Designing a minibinder for a CpXC domain-containing protein

The target is a CpXC domain-containing protein from Bacteroidota.

Target sequence: MKNNYLCPKCRAELKIKDYIIFSAETEKGIKGIILLSPKLGDYTIIHDDNFKYEEGEHIDFFCPVCRSSLAIPEVNKDLAEVIMIDEKNVEYKIVFSEIAGKKCTIKIKDQNIIEAFGEDADEYQNFWGVGPRY

Starting binder sequence: QKLIEKVRNMVLKKVKEEFEEYGEEFLKNLARRINDVDWKSIDVKSFNLKSVEILIEKFKVMFSNGRVELVSKEEIDSAFRTANKVAKLEQ

Co-folded model of the target and the binder:
């Protein structure tokens, strides 16, 4: 896999081998490291057993380097973003759900949705406007 | 306790090797943080060389700006525990 992932604020590289590393905090204030898959549409999550949360809980995601929130509440309060650079050095915005158990990944280029992944993606496709917008 | 010392020393040795260019103050500060890890929460029996490699790759990201003080104790402890999980998955 040749895609790389960057923090939108500090542009630190967040990919380690087969995982993207984030700092995270549960609604209860439990802090830790969470690892997500760099493969779009793969919702594998690795976190330690002490990082306990319930399905449906909002998990806050942060850059593990600069500590900035990755949330995009101006778009949707339940969404976060990272930058992805593909093997041809094209930059995309990758938007994902901060809600535990939601399977939604949206790949964006120049404010246009290029691809959407996951069974929950349809509920987020209209946050840029009225319903028939694709 | 003997396993804890073994694992801690494995990590400290690798840190010294991989972060030498960050300087002595960085190494001293990171070593202090590693000594302060919640070792009781770490499954040291399963923490092998692969676990150390994965942990070091996490540290390369987490400390990429050279500022050890910015990373919380909870994040460092969590980095150790998740390194074990990744290593077990890749066996």

None of these binders has been made or tested, so every structure and binding effect here is a prediction.

Round 1. Q: With the starting binder as the baseline, what happens when its helix 4 takes S78V and E90D? A: Predicted affinity is far lower. Binder S78 lies against target G32 and I33, hydrogen bonding to the I33 backbone and to D48, while binder E90 forms a salt bridge with target K17. Valine has no hydroxyl and aspartate has a shorter reach, so either edit could be responsible. The variant cannot be placed reliably on the target, and the baseline stays.

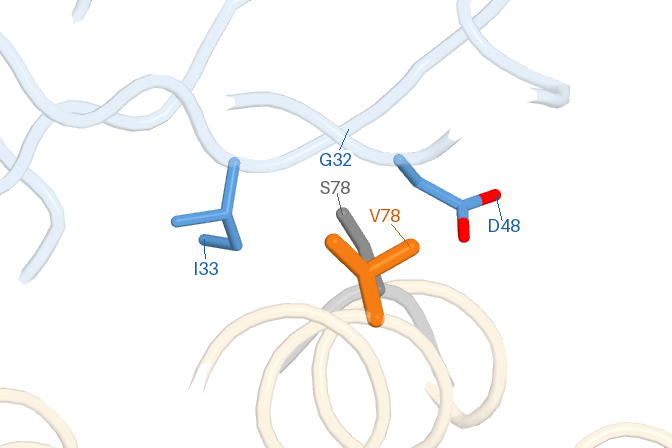
S78V near target G32, I33 and D48, with the old side chain gray, the new one orange and target residues blue, as in all the close-ups. In every panel, a dashed line is a polar contact in that particular model; some don't hold up in repeat predictions, and the text doesn't count them.

Round 2. Q: How does the binder fare with E74G, in helix 4? A: Predicted affinity is about the same. E74 rests against target K31, whereas glycine only grazes K31 and G32. Binder E75 gains contact with target G32, and binder V61 loses target L14 and I16. The side chain at 74 appears to contribute little, and the edit is not kept.

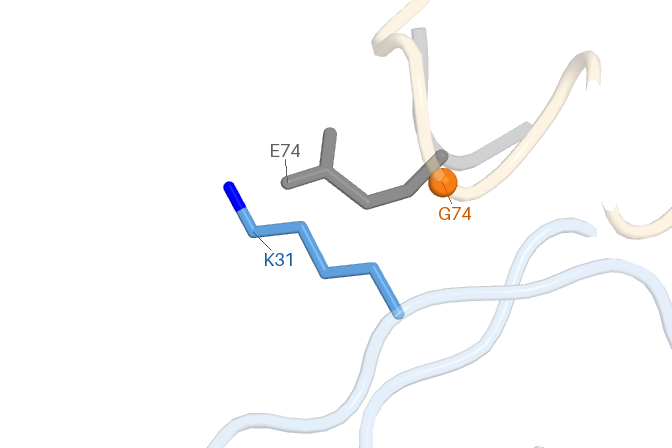
E74G beside target K31.

Round 3. Q: What does E57F do in helix 3? A: The calculation strongly disfavors it. Binder E57 lies against target I16, which might seem a good partner for a hydrophobic ring. The variant has no dependable bound arrangement, however, so contacts cannot explain the loss. The baseline keeps E57.

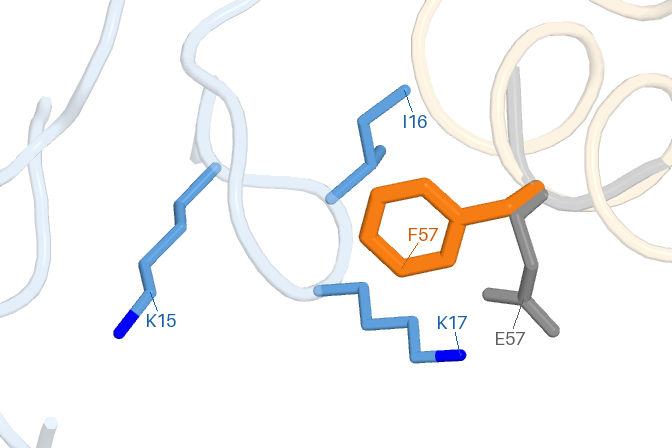
E57F, overlaid on the earlier design's pose, with target K15, I16 and K17.

Round 4. Q: Suppose helix 3 takes V61Y and helix 4 takes R81H? A: The binder is much less likely to bind, by the model. V61 sits among the hydrophobic target residues L14, I16 and I21. Binder R81 touches target N50 and forms a salt bridge with D48. Tyrosine may crowd the first site, and the shorter, mostly neutral histidine may weaken the second, but the variant's placement is too uncertain to tell. Both edits are dropped.

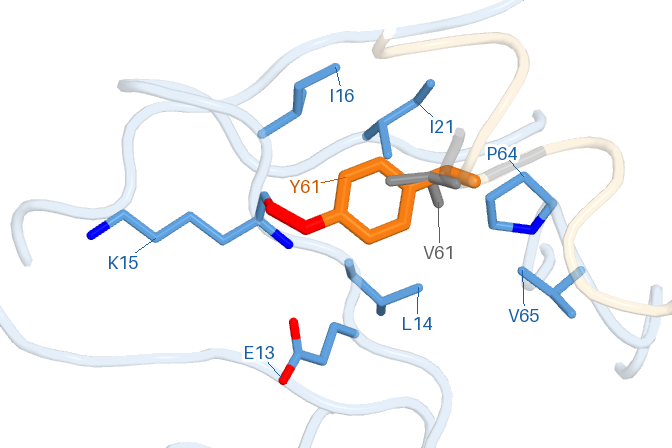
V61Y among target residues including L14, I16, I21 and V65.

Round 5. Q: What follows from N65A, in a binder loop, together with E74N? A: The pair is expected to hurt. Binder N65 touches target V65, and alanine loses that hold. N74 still meets target K31, while binder V61 loses target I16. Since glycine at 74 made little difference, the loop edit is the likelier cause, though it is not tested alone. The baseline is unchanged.

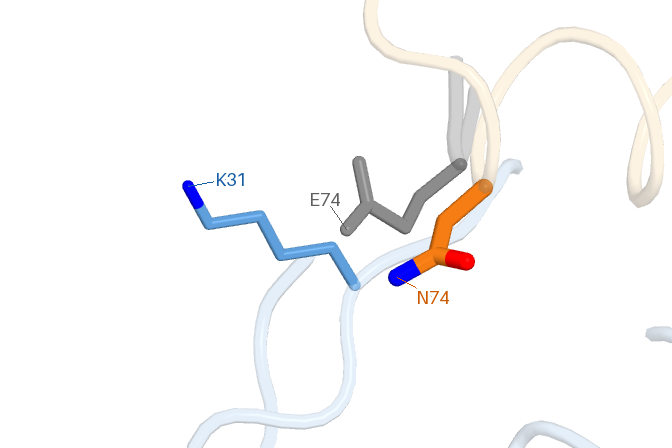
E74N beside target K31.

Round 6. Q: How does E57Y compare with the baseline? A: It brings a large predicted loss. Tyrosine replaces the glutamate beside target I16 with a ring bearing a hydroxyl. As with phenylalanine, the model finds no trustworthy complex from which to read a cause, and the edit is set aside.

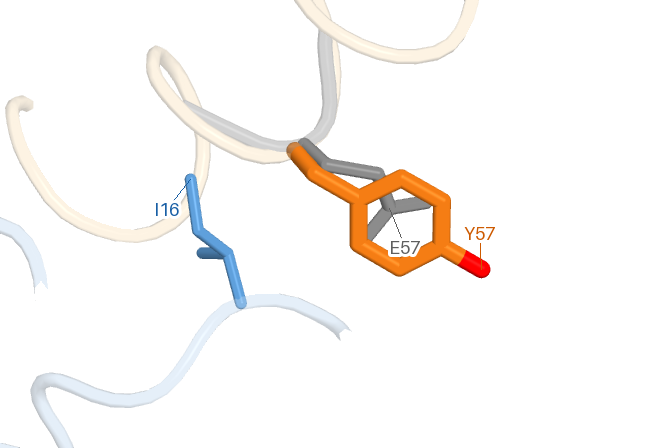
E57Y, overlaid on the earlier design's pose, with target I16.

Round 7. Q: What about E57W? A: Predicted affinity is far lower. Tryptophan puts a still larger ring in place of the glutamate next to target I16, and the binder's position is again unresolved. In the starting sequence, these aromatic replacements all fare alike, for reasons the contacts do not reveal. E57 stays.

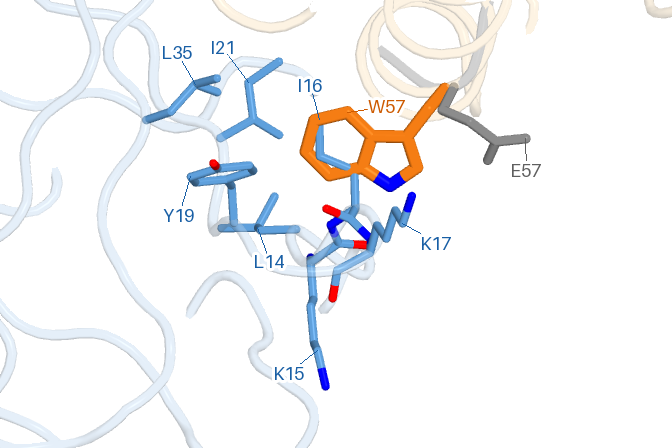
E57W, overlaid on the earlier design's pose, with target residues including I16, K17, Y19 and I21.

Round 8. Q: What is the effect of E75K and A79D, a turn apart in helix 4? A: They are strongly disfavored by the calculation. Binder E75 hydrogen bonds to target S23, leans on I33 and forms a salt bridge with R67, while binder A79 just brushes I33. Lysine could repel R67, and aspartate would put a charge beside a hydrophobic side chain. Both explanations are tentative, because no reliable complex emerges. Neither edit is kept.

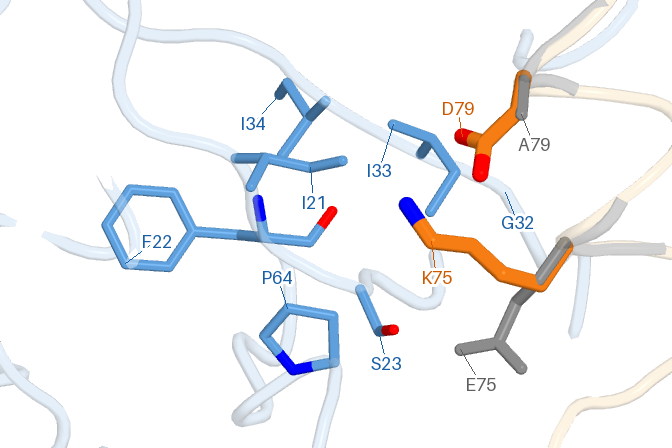
E75K and A79D, overlaid on the earlier design's pose, with target residues including S23, G32 and I33.

Round 9. Q: Where does the loop edit S64M, paired with E75N, leave the binder? A: It is less likely to bind, by the model. Methionine settles against target A12 and V65, which serine hardly reached. Binder N75 retains the hydrogen bond to target S23 and the contact with I33, but cannot form the salt bridge with R67. That may outweigh the added packing, although the edits are not separated. The baseline stands.

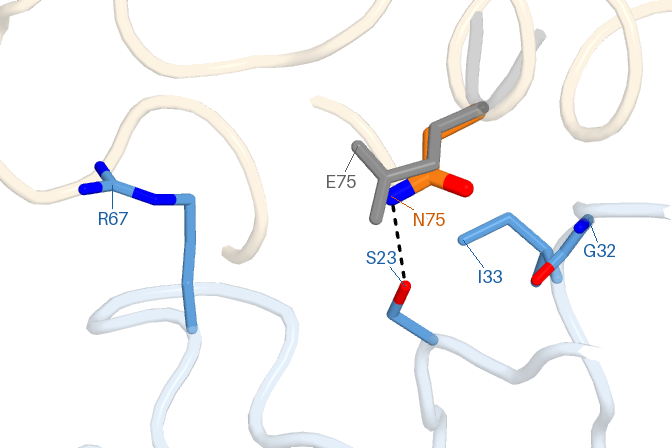
E75N with target S23, G32, I33 and R67.

Round 10. Q: What comes of W39Y, in a loop, and K50E, in helix 3? A: The result is a predicted gain. Binder K50 sits near target K17, positive charge facing positive charge. Glutamate removes that repulsion, though it makes only slight contact with K17. Neither residue at 39 engages the target consistently, so charge relief is the more visible explanation, but an effect of Y39 on the binder's fold cannot be excluded. Both edits enter the baseline.

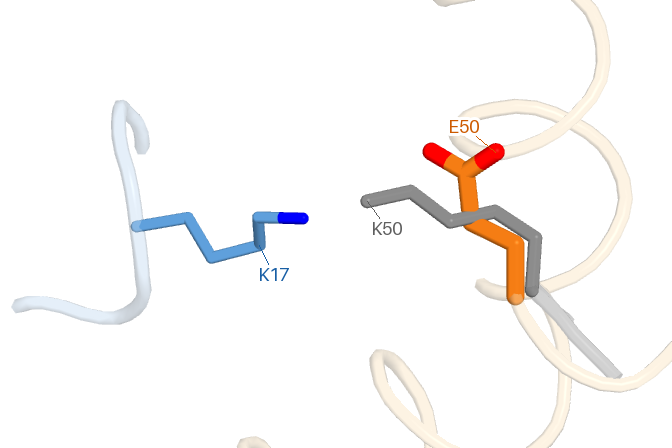
K50E near target K17.

Round 11. Q: How do E5T, in helix 1, and T82V, in helix 4, change things? A: Predicted affinity is higher. Binder position 5 has no lasting contact with the target, before or after. Valine is shaped like threonine but has a methyl in place of the hydroxyl, and V82 adds target L35 to the existing contacts with H47 and D48. A more hydrophobic fit may help, though the gain belongs to the pair.  In helix 3, E57 gains a salt bridge with target K17, while K58, V61 and M62 lose some packing. Both edits are carried forward.

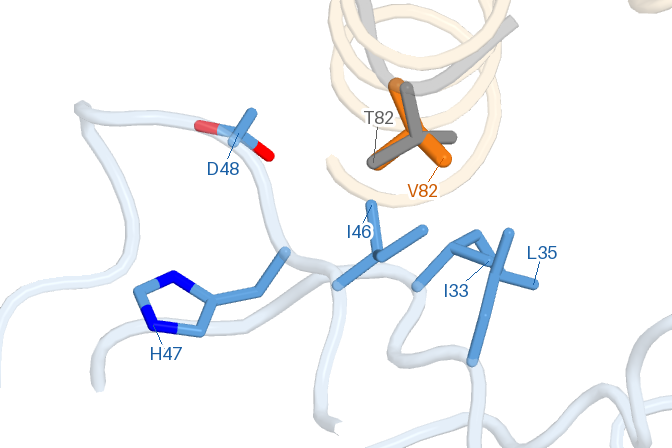
T82V with target I33, L35, I46, H47 and D48.

Round 12. Q: What happens with V82I, which adds one carbon? A: This edit is expected to hurt. Isoleucine keeps target L35, H47 and D48 and also reaches I33, but farther along the helix binder L89 loses target I46. The extra bulk may nudge the end of helix 4 away, so an added local contact need not improve the whole fit. V82 remains.

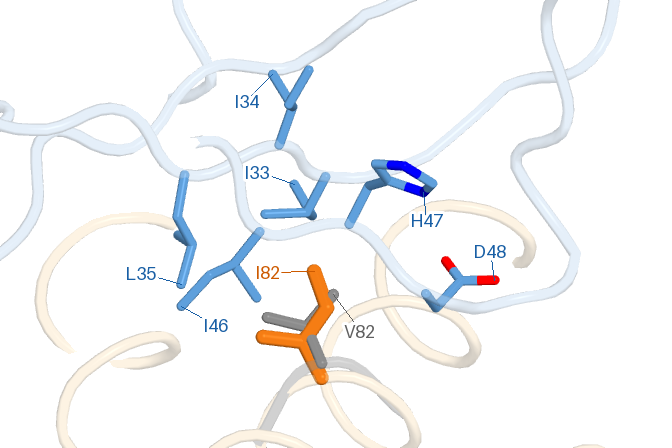
V82I with target residues including I33, L35, H47 and D48.

Round 13. Q: What does the model make of K58I, in helix 3? A: The edit is favored by the calculation. Binder K58 lies against target I21 and L35, and isoleucine lies against I16 and I21. An uncharged, branched side chain plausibly suits this hydrophobic patch better than lysine does. Binder I54 now meets target K17, binder E57 hydrogen bonds to the K17 backbone, and binder V82 reaches target I33. The baseline adopts I58.

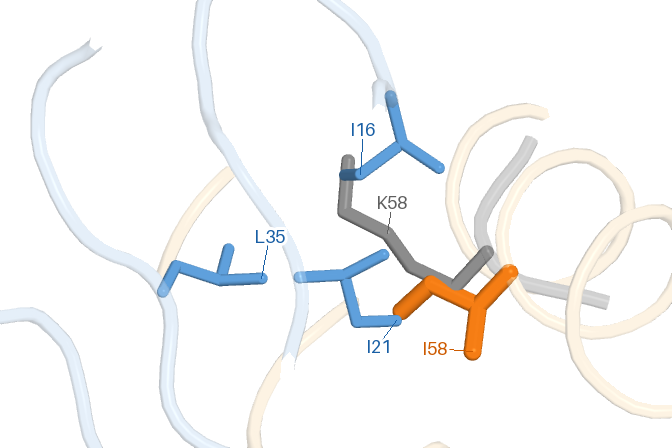
K58I with target I16, I21 and L35.

Round 14. Q: What if the charge at binder position 57 is reversed with E57K? A: Predicted affinity hardly moves. Lysine still lies against target I16 but lacks the hydrogen bond to the K17 backbone. Binder I54 and I58 lose target K17 and I16 respectively, while binder V61 gains target L14. A negative charge at 57 seems unnecessary here, but the baseline keeps it.

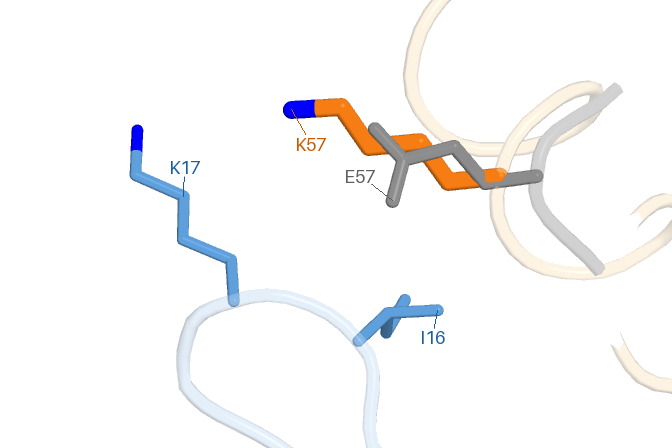
E57K with target I16 and K17.

Round 15. Q: And how does E57R fare? A: The calculation shows no clear preference. Arginine, like lysine, keeps target I16, gives up the K17 backbone bond and brings the same shifts at binder I54, I58 and V61. Binder N65 also loses a hydrogen bond to the backbone of target V65. The aliphatic stem shared by glutamate, lysine and arginine may be enough to cover I16. The edit is not taken up.

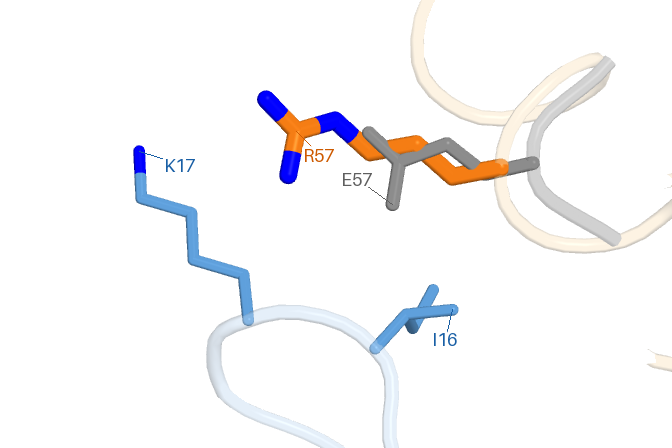
E57R with target I16 and K17.

Round 16. Q: What is the result of R81Q, in helix 4? A: The binder is about as likely to bind, by the model. Glutamine stays against target D48, losing the salt bridge and the contact with N50 but gaining a hydrogen bond to the D49 backbone. Some packing shifts elsewhere too. The new bond may compensate for the old, suggesting that binder position 81 need not be charged. The baseline retains R81.

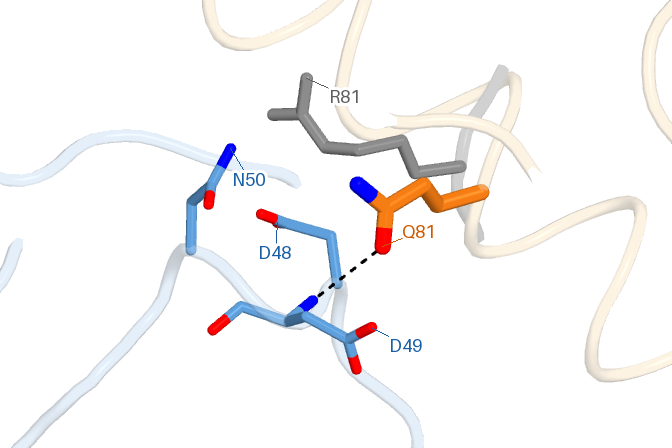
R81Q with target D48, D49 and N50.

Round 17. Q: How do E75I and A79S work together? A: There is no clear predicted gain or loss. Binder I75 gives up the bonds to target S23 and R67 and instead spreads over K31, G32 and I33. S79, like alanine, only skims target I33, and binder M62 and S78 lose their packing against it. Nonpolar contact at 75 may stand in for glutamate's polar bonds, at least alongside S79. Neither edit is carried forward.

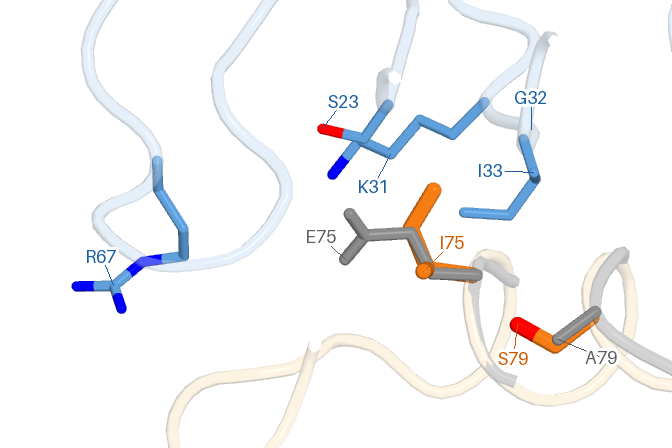
E75I and A79S with target S23, K31, G32, I33 and R67.

Round 18. Q: What does E57F do on the present baseline, combined with V82T? A: Predicted affinity is roughly unchanged. Binder F57 lies against target I16 and K17 without the backbone hydrogen bond. Binder T82 keeps target L35 but loses I33, H47 and D48. The two effects may offset each other, or both may be small. Since E57F brought a large predicted loss in round 3, its effect evidently depends on the surrounding sequence. The baseline is left as it is.

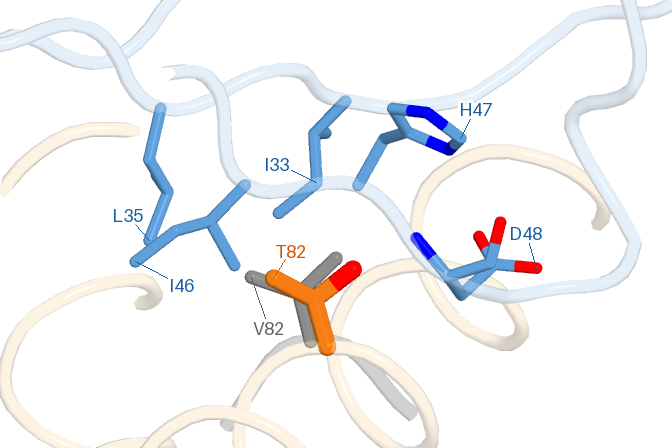
V82T with target I33, L35, I46, H47 and D48.

Round 19. Q: What happens when helix 4 takes E75A and V86S? A: Predicted affinity is lower. Binder A75 loses the bonds to target S23 and R67 and scarcely reaches I33, offering little of the packing that isoleucine supplied. Binder S86 still meets target I46, but is smaller and more polar than valine. Helix 3 also loses contacts with target I16 and K17. Either edit could account for the loss, and both are discarded.

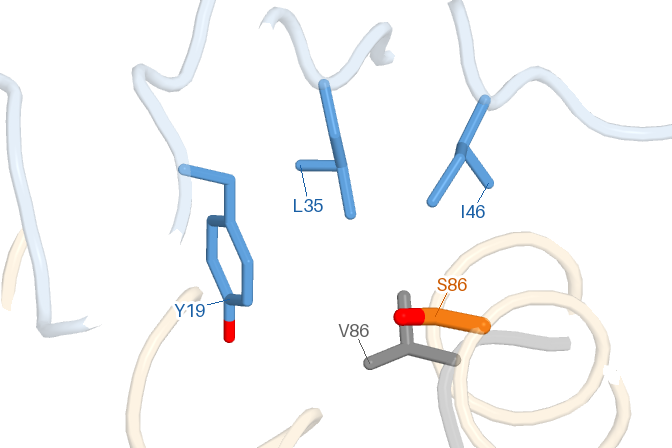
V86S with target Y19, L35 and I46.

The best design overall is the baseline set in round 13, which carries E5T, W39Y, K50E, K58I and T82V. Its predicted affinity is far higher than that of the starting binder, and its interface is modelled with confidence.

Final binder sequence: QKLITKVRNMVLKKVKEEFEEYGEEFLKNLARRINDVDYKSIDVKSFNLESVEILIEIFKVMFSNGRVELVSKEEIDSAFRVANKVAKLEQ

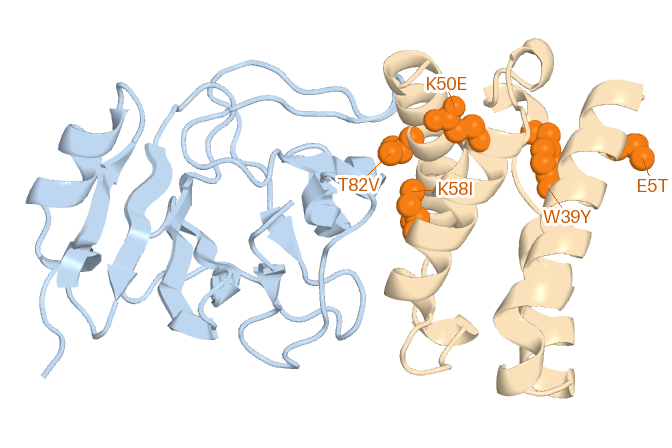
The whole final complex, with the target pale blue, the binder pale orange and the side chains that differ from the start as orange spheres.

So what does this target want from a binder? The predictions favor compact hydrophobic side chains on two helices. In helix 3, I58 and V61 cover target I16 and I21, and M62 meets target I33. In helix 4, V82 fits against target I33, L35, H47 and D48, while V86 and L89 cover target I46. Isoleucine is favored over lysine at 58, and valine over isoleucine at 82.

Around this core, the favored design keeps polar partners: binder S78 for the target's I33 backbone and D48, binder K85 for the H47 backbone and D49, and binder N65 for the V65 backbone. None of these is edited alone, so their separate worth is uncertain. Binder position 75 appears to need either glutamate, for target S23 and R67, or a nonpolar side chain large enough to cover K31 through I33. There is more freedom at binder position 74, which tolerates glycine, at 81, which tolerates glutamine, and at 57, which accepts either charge in the improved design.

The predictions argue against lysine at binder position 50 near target K17, extra bulk at 82, and aromatic rings at 57 in the starting sequence. On the weaker evidence of paired edits, they also discourage tyrosine at 61, valine at 78, aspartate at 79, serine at 86, alanine at 65, and lysine, asparagine or alanine at 75.